# Fitting a helical minibinder to FK506-binding protein 2

This site on FK506-binding protein 2 from Saccharomycetales poses a problem of mixed chemistry. Aromatic and aliphatic side chains lie among glycine-rich loops with exposed backbone, while acidic and basic residues sit close together nearby. A binder has to cover the greasy surface without leaving buried polar groups short of partners.

Target sequence: MLSQIWILFTFMVCVIASKSKSDGLKFEITKKIPISKCKLKALPGDMVSVHYTGSLAENGKVFDSSLRRNEPIQFKLGAGQVIAGWEQGITGMCLGEKRTLHIPPELAYGSRGAGGVIPPNAVLDFDVELVDIARN

Starting minibinder, 83 residues: SLEEEAREIVSRLKRIYSEKGGKGYQTVHLFRSLLREAESKEEVVELARGFYEFMKDQVPPEDEEAKRLLERVREVYEALAAQ

Structure prediction before any mutation:
């Protein structure tokens, strides 16, 4: 009886702490790569190429898409070149994997936004696809 | 043209940020990409203004080339807006 109460209380505290941290990154895998086909996962230090479509969560307005240009963004993962939500959400992706990232403003552009393209305090949704990994 | 100059300046800044790494790269990429896709003078003015306002606090004070390029972006979009 008491051990079950402590387990439920600990679970409730973890759930509450998890829900407080749910102001952090959330994501869904929208194209899963089977373990047997996941030859490479994105790690800090990798040069990655990512296709993306970014939208404002509040109204679904797309503010940018690499698919319109057929040109993925290339960057060094873990180097601070991209918003923190991308750092967290792309690390560990299998090559070819797709995710939808739900990024709170604290992991995106914050209260500053980005020059009229991203409003202040915007929650961002990104559909991302990891299309290349170059590793030394 | 002034539109082409705005695009070129942002492209030069993107190359600088690509070489230095660090904060601002994704945002410079965003504005460069949107400027390449812009179809009207008004879109170019709005994007270049937004780029300037974002970047003016991001350029290290000792980077004279980036500061000069950023001030030129302001001059260009102000000239475009006055047409």
């Amino acid at each position: 009886m008491l051990s079950q109460i402590w387990i439920l209380f600990t679970f409730m505290v973890c759930v509450i702490a998890s829900k407080s941290k749910s102001d952090g990154l959330k994501f869904e895998i929208t194209k899963k790569i089977p373990i047997s086909k996941c030859k490479l996962k994105a790690l800090p230090g990798d040069m990655v190429s990512v296709h993306y479509t970014g939208s404002l969560a509040e109204n679904g307005k797309v503010f940018d898409s690499s698919l319109r240009r057929n040109e993925p963004i290339q960057f060094k993962l873990g180097a601070g070149q991209v918003i923190a939500g991308w750092e967290q959400g792309i690390t560990g992706m299998c090559l070819g994997e797709k995710r939808t990232l739900h990024i709170p403003p604290e992991l995106a552009y914050g209260s500053r936004g980005a020059g009229g393209v991203i409003p202040p305090n915007a929650v961002l949704d990104f559909d991302v696809e990891l299309v290349d990994i170059a590793r030394n | 043209s002034l539109e082409e100059e705005a695009r070129e300046i942002v492209s030069r800044l993107k190359r600088i940020y690509s070489e230095k790494g660090g904060k601002g790269y994704q945002t410079v990429h965003l504005f460069r990409s949107l400027l390449r896709e812009a179809e009207s003078k008004e879109e170019v003015v709005e994007l270049a203004r937004g780029f300037y306002e974002f970047m003016k606090d991001q350029v290290p004070p000792e980077d004279e080339e980036a500061k000069r390029l950023l001030e030129r972006v302001r001059e260009v979009y102000e000239a475009l807006a006055a047409q």

In the starting model, binder helix 2 made most of the contacts, and helix 3 reached the target loop around R112. Each step made one or more replacements in the parent, the best design up to that point. All structures and outcomes here were computed from predicted interfaces, and none was measured.

## Step 1: H29→R/E37→K

H29→R/E37→K was predicted to be roughly neutral for binding, so the parent stayed. On binder helix 2, R29 still lay against target I73, but gave up the histidine's hydrogen bond to target Y52 and came near the positive target R69. K37 abandoned the salt bridges to target R68 and R69. New backbone hydrogen bonds to target G80 and Q81 may have compensated.

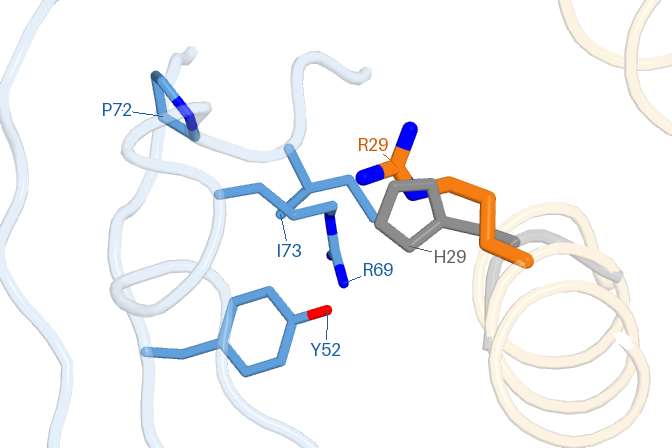
H29→R near target Y52, R69 and I73, with the old side chain in gray, the new one in orange and target residues in blue. These views use one predicted model apiece and draw its polar contacts as dashes; the text counts only contacts that most of the models share.

## Step 2: Y25→A/D57→S

Compared with the parent, Y25→A/D57→S was predicted to reduce affinity sharply and was dropped. Binder Y25, on helix 2, had rested on target I73, F75 and Q81 and hydrogen-bonded to the backbone of target Q74. Binder D57, on helix 3, had paired with target R112. The variant could not be placed reliably, so its contacts were unknown, and either truncation could have contributed.

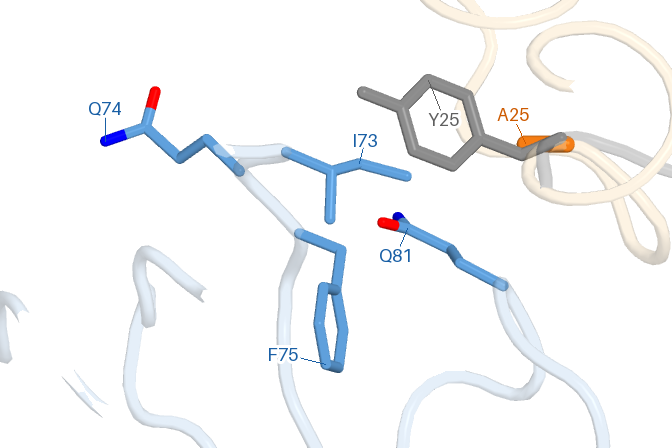
Y25→A beside target I73, Q74, F75 and Q81.

## Step 3: S33→E/E37→W

Swapping in S33→E/E37→W left predicted binding about equal, and the parent was retained. On helix 2, E33 lost the serine's hydrogen bond to target R69 and approached the acidic target E71. W37 replaced the salt bridges to target R68 and R69 with packing against the same arginines. Aromatic rings often sit well on guanidinium groups, which may have softened the exchange.

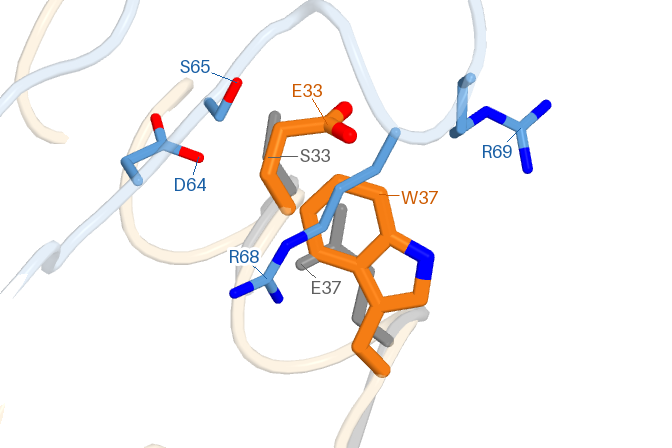
S33→E/E37→W with target D64, S65, R68 and R69.

## Step 4: Y25→L/Q26→W

Consider Y25→L/Q26→W. It hurt predicted binding badly and was discarded. In the parent, Q26 on helix 2 touched target V82 and hydrogen-bonded to the backbone of target Q81 and I83. Enlarging it while removing the neighboring tyrosine ring may have disturbed the seating of the helix, but the modelled complex was too uncertain to show how.

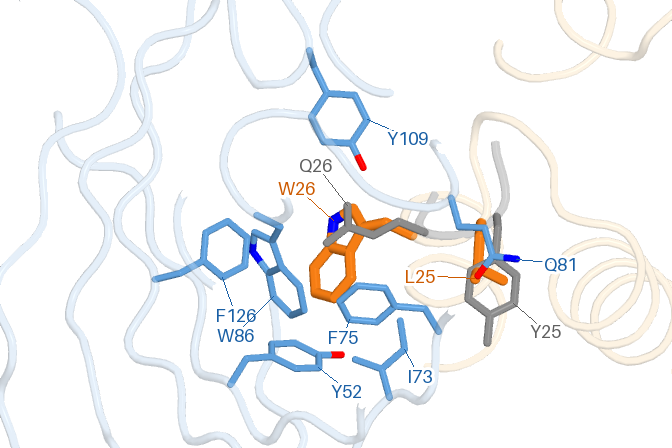
Y25→L/Q26→W among target Y52, I73, F75, Q81, W86, Y109 and F126.

## Step 5: Y25→L

The Y25→L variant was a worse predicted binder than the parent and was set aside. Leucine still reached target F75 and Q81 and gained a backbone hydrogen bond to Q81, but it lost target I73 and the bond to target Q74. Hydrophobicity alone apparently could not replace the tyrosine. The penalty was milder than in step 4, suggesting that Q26→W had added damage there.

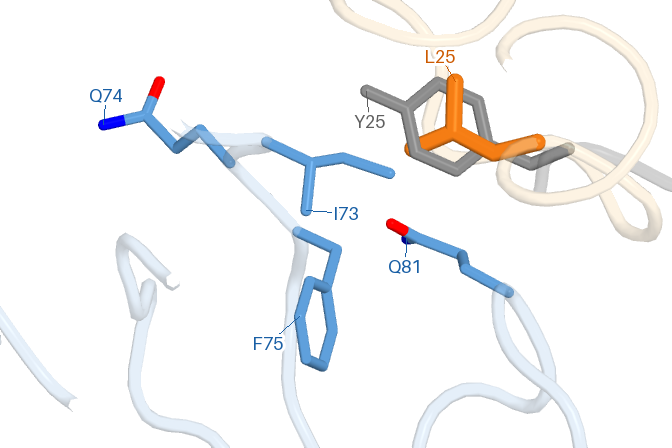
Y25→L beside target I73, Q74, F75 and Q81.

## Step 6: L34→E/E37→R

L34→E/E37→R was computed to be unfavorable for binding and was not kept. On helix 2, E34 still touched target V117, now bringing a carboxylate to a nonpolar neighbor. R37 exchanged the glutamate's salt bridges for a like-charge approach to target R68. Either could have cost affinity, although the tolerance of lysine at binder position 37 in step 1 cast some suspicion on E34.

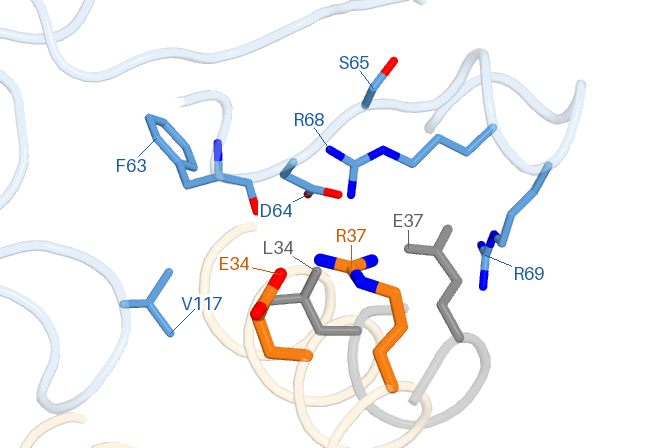
L34→E/E37→R with target F63, D64, R68, R69 and V117.

## Step 7: Y25→E

Relative to the parent, Y25→E was predicted to reduce affinity greatly, and it went no further. Glutamate held on to target Q81 but lost target I73, F75 and the hydrogen bond to Q74. Extra backbone bonds to target G80 and Q81 did not rescue it. Since leucine had done less harm, this partly nonpolar patch probably accommodated a charge poorly.

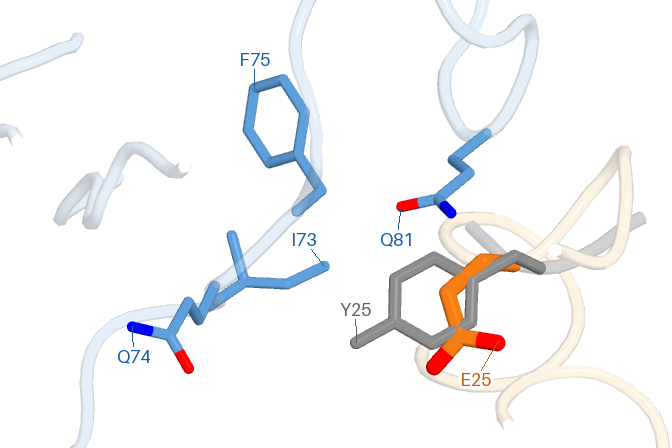
Y25→E beside target I73, Q74, F75 and Q81.

## Step 8: H29→F/L30→W

Introducing H29→F/L30→W gave a weaker predicted binder, so the parent stood. In helix 2, F29 lay against target Y52, E71 and I73 but could not make the histidine's hydrogen bond to Y52. W30 kept the contact with target D64, spread onto target A114, V117 and I118, and bonded to target Y109. Meanwhile binder F31 lost target A114 and G115, so the indole may have crowded out its neighbor.

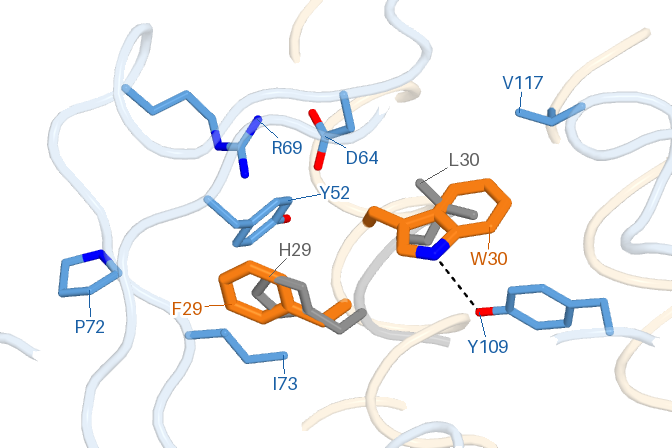
H29→F/L30→W among target Y52, D64, I73, Y109 and V117.

## Step 9: F31→Y

Now take F31→Y. It helped predicted binding, and the variant became the parent. The ring, on helix 2, stayed against target A114 and V117, while its packing on target G115 gave way to a hydrogen bond with that residue's backbone. Glycine leaves its backbone accessible, so the added hydroxyl plausibly explained the gain in this background. Binder Q26 also reached target W86, and binder E53 bonded to target R112.

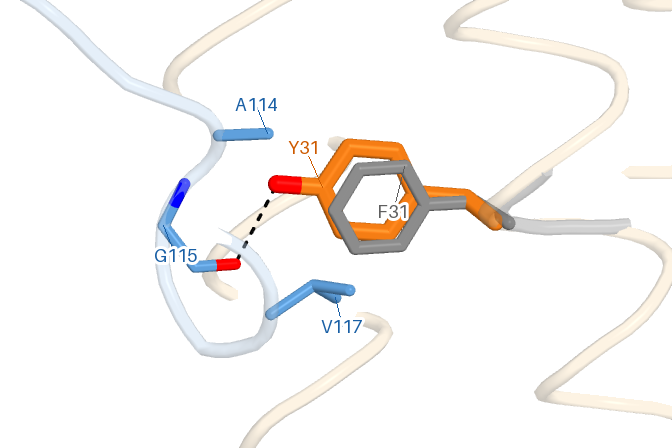
F31→Y against target A114, G115 and V117.

## Step 10: Y25→N/L34→Q

The Y25→N/L34→Q variant was modelled as a worse binder than the new parent and was dropped. N25 touched only target Q81, losing the tyrosine's contacts with target I73, Q74 and F75. Q34 left target D64, kept target V117 and bonded to the backbone of target F63. The earlier results made the missing ring a likely cause, though the two replacements were not separated.

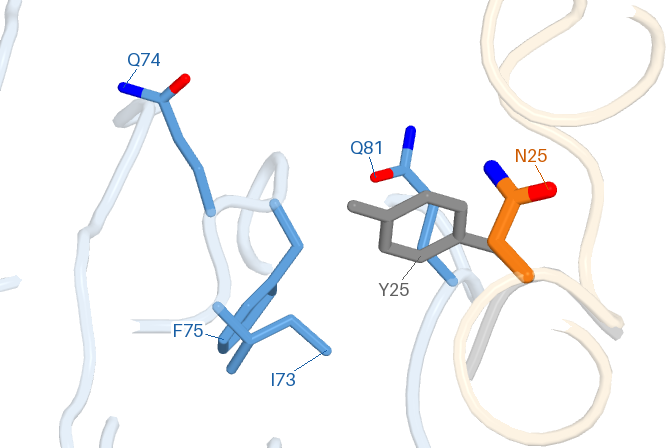
Y25→N beside target I73, Q74, F75 and Q81.

## Step 11: L34→V/Q58→E

L34→V/Q58→E was predicted to be favorable for binding, and both replacements were carried forward. The smaller V34 kept target V117 and withdrew from target D64, which gained a hydrogen bond from binder S33. On helix 3, Q58 had only grazed target R112, whereas E58 formed a salt bridge with it. The charge pairing, the trimmed side chain or both could have been responsible.

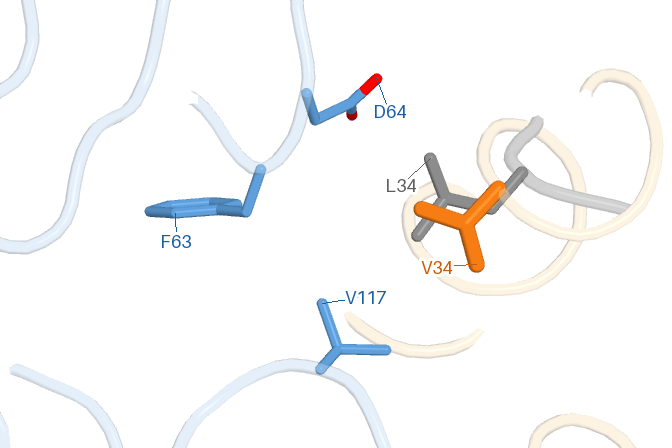
L34→V near target F63, D64 and V117.

## Step 12: K14→H/G22→S

Compared with the parent, K14→H/G22→S was predicted to enhance affinity, and it became the parent in turn. Position 14, on binder helix 1, had no persistent target contact before or after, and loop position 22 remained at the fringe of target Q81. Direct contacts therefore did not explain the gain.

The neighboring residues did change partners. Binder K23 settled on target G80, and binder G24 and Y25 made backbone hydrogen bonds to target G80 and Q81, respectively, while Y25 lost target F75 and its bond to Q74. Serine may have altered the loop's preferred shape.

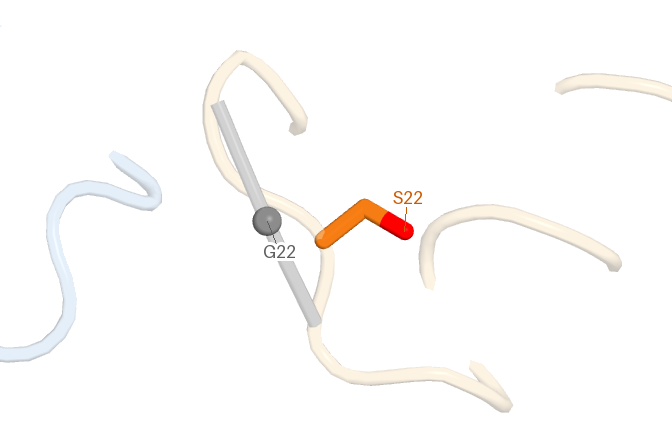
G22→S, with no target residue near enough to be drawn.

## Step 13: G24→Q

Swapping in G24→Q left an about equally good predicted binder, and the parent was kept. This loop position lost its backbone hydrogen bond to target G80, and the glutamine merely brushed target G80 and Q81. Binder K23 also came off target G80, which suggested that these loop contacts were individually worth little.

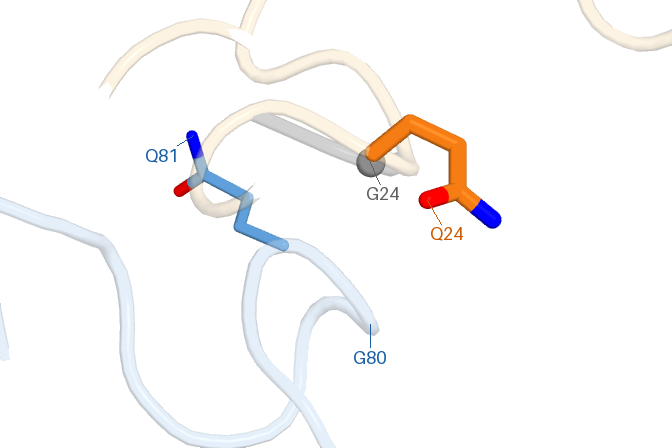
G24→Q next to target G80 and Q81.

## Step 14: S22→H/Y31→F

Next came S22→H/Y31→F. It made little difference to predicted binding and was not adopted. H22, like the serine, scarcely met target Q81. F31 stayed on target A114 and V117 but lost the hydrogen bonds to the backbone of target A114 and G115. Given step 9, either the hydroxyl mattered less in this parent or H22 offset its removal; the contacts did not settle which.

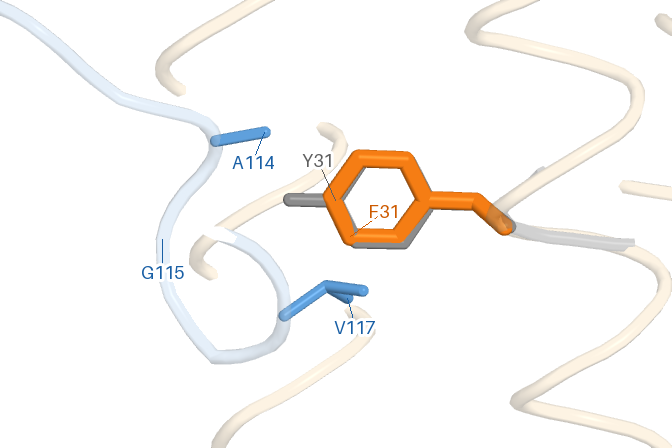
Y31→F against target A114, G115 and V117.

## Step 15: R32→K/L47→I

The R32→K/L47→I variant was a worse predicted binder than the parent and was rejected. On helix 2, lysine failed to maintain the arginine's salt bridge to target E71. On helix 3, isoleucine hardly reached target G116, where leucine had packed. Both replacements preserved chemical class, so reach and shape probably mattered at one position or both.

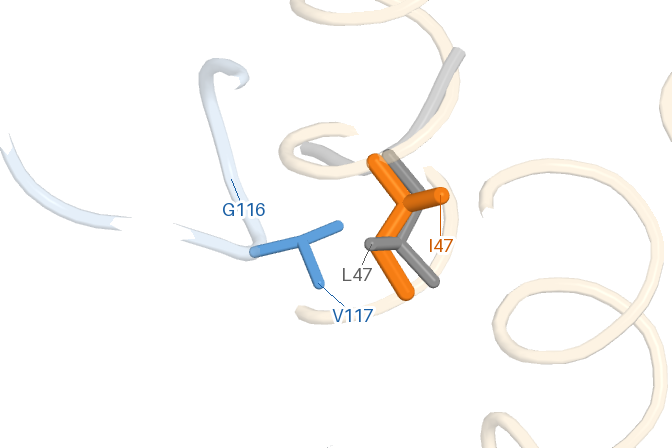
L47→I near target G116 and V117.

## Step 16: Q26→H/E37→L

Q26→H/E37→L was computed to be about neutral for binding, leaving the parent in place. H26 preserved the glutamine's hydrogen bonds to the backbone of target Q81 and I83 and its packing on target V82 and W86, which probably explained the tolerance. L37 still leaned on target R68, and once again a variant lacking the salt bridges at this position held its rank.

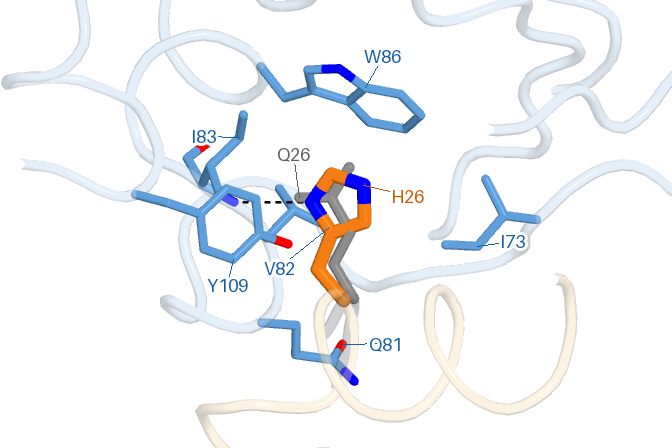
Q26→H among target Q81, V82, I83 and W86.

## Step 17: F54→A

Against the parent, F54→A was predicted to roughly preserve affinity and was not taken forward. The phenylalanine on helix 3 had rested on target Y109, while alanine made no lasting contact. Binder T27 also lost its hydrogen bond to target Y109. The ring seemed to contribute little, unless closer packing of binder Y25 on target F75 and binder Q26 on target I83 made up the difference.

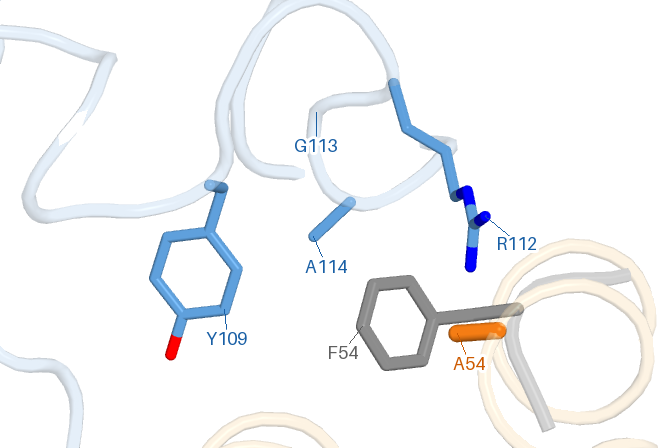
F54→A with target Y109, R112, G113 and A114.

## Step 18: K23→F/Q26→W

Introducing K23→F/Q26→W gave a much weaker predicted binder, and the parent remained. F23 reached from the binder loop to target I83 and Y109. W26 entered the aromatic cluster of target Y52, W86, Y109 and F126, but lost the hydrogen bond to the backbone of target I83. Binder G24 and Y25 also lost their backbone bonds to target G80 and Q81. Together with step 4, this suggested that tryptophan fitted position 26 poorly despite its extensive packing, although it was never tried alone.

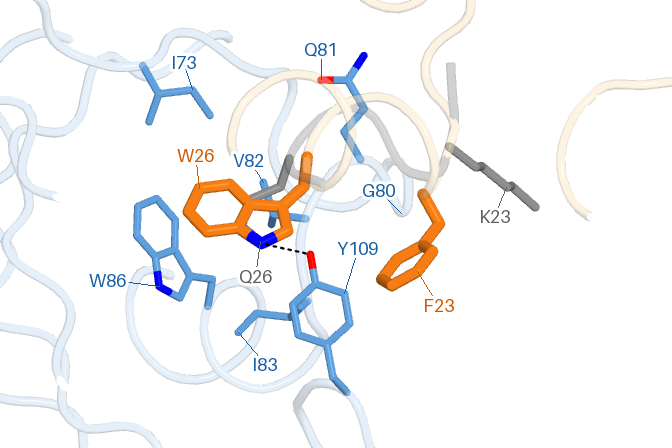
K23→F/Q26→W among target G80, Q81, V82, I83, W86 and Y109.

## The best design: K14→H/G22→S/F31→Y/L34→V/Q58→E

The parent established in step 12 was the best of the series, combining the replacements from steps 9, 11 and 12. Its predicted binding ranked far above that of the start, and its interface was modelled with confidence.

Final sequence: SLEEEAREIVSRLHRIYSEKGSKGYQTVHLYRSVLREAESKEEVVELARGFYEFMKDEVPPEDEEAKRLLERVREVYEALAAQ

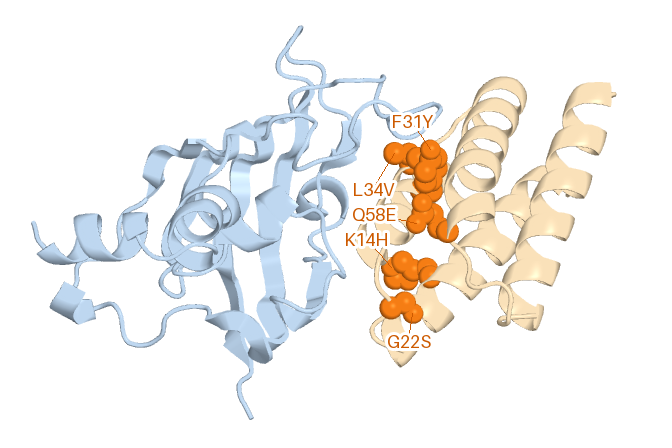
The whole final complex, with the target in pale blue, the binder in pale orange and side chains that differ from the start as orange spheres.

## What this target wants from a binder

The predictions favored an interface carried by binder helix 2. The clearest preference was for tyrosine at position 25, lying against target I73 and Q81: leucine was worse there and glutamate far worse. Position 26 suited a moderately sized polar residue, glutamine or histidine, able to bond to the backbone of target I83. Tyrosine at 31 offered both packing and hydrogen bonding to the target loop from A114 to V117, though its advantage over phenylalanine was not seen in every setting.

Around these positions, the best-ranked binder kept H29 for target Y52, L30 and V34 for target V117, and L47 for target G116. It paired R32 with target E71 and E58 with target R112. These preferences came from paired replacements, as did the apparently indirect benefit of H14 and S22, so their separate contributions remained uncertain. Binder positions 24 and 54 tolerated the replacements tried, and position 37 usually did.

The predictions argued against small or charged side chains at binder position 25 and tryptophan at 26. More tentatively, they disfavored polar residues at 34 and enlarging 29 and 30 together. Added packing was a poor guide to predicted affinity when it came at the expense of the existing fit.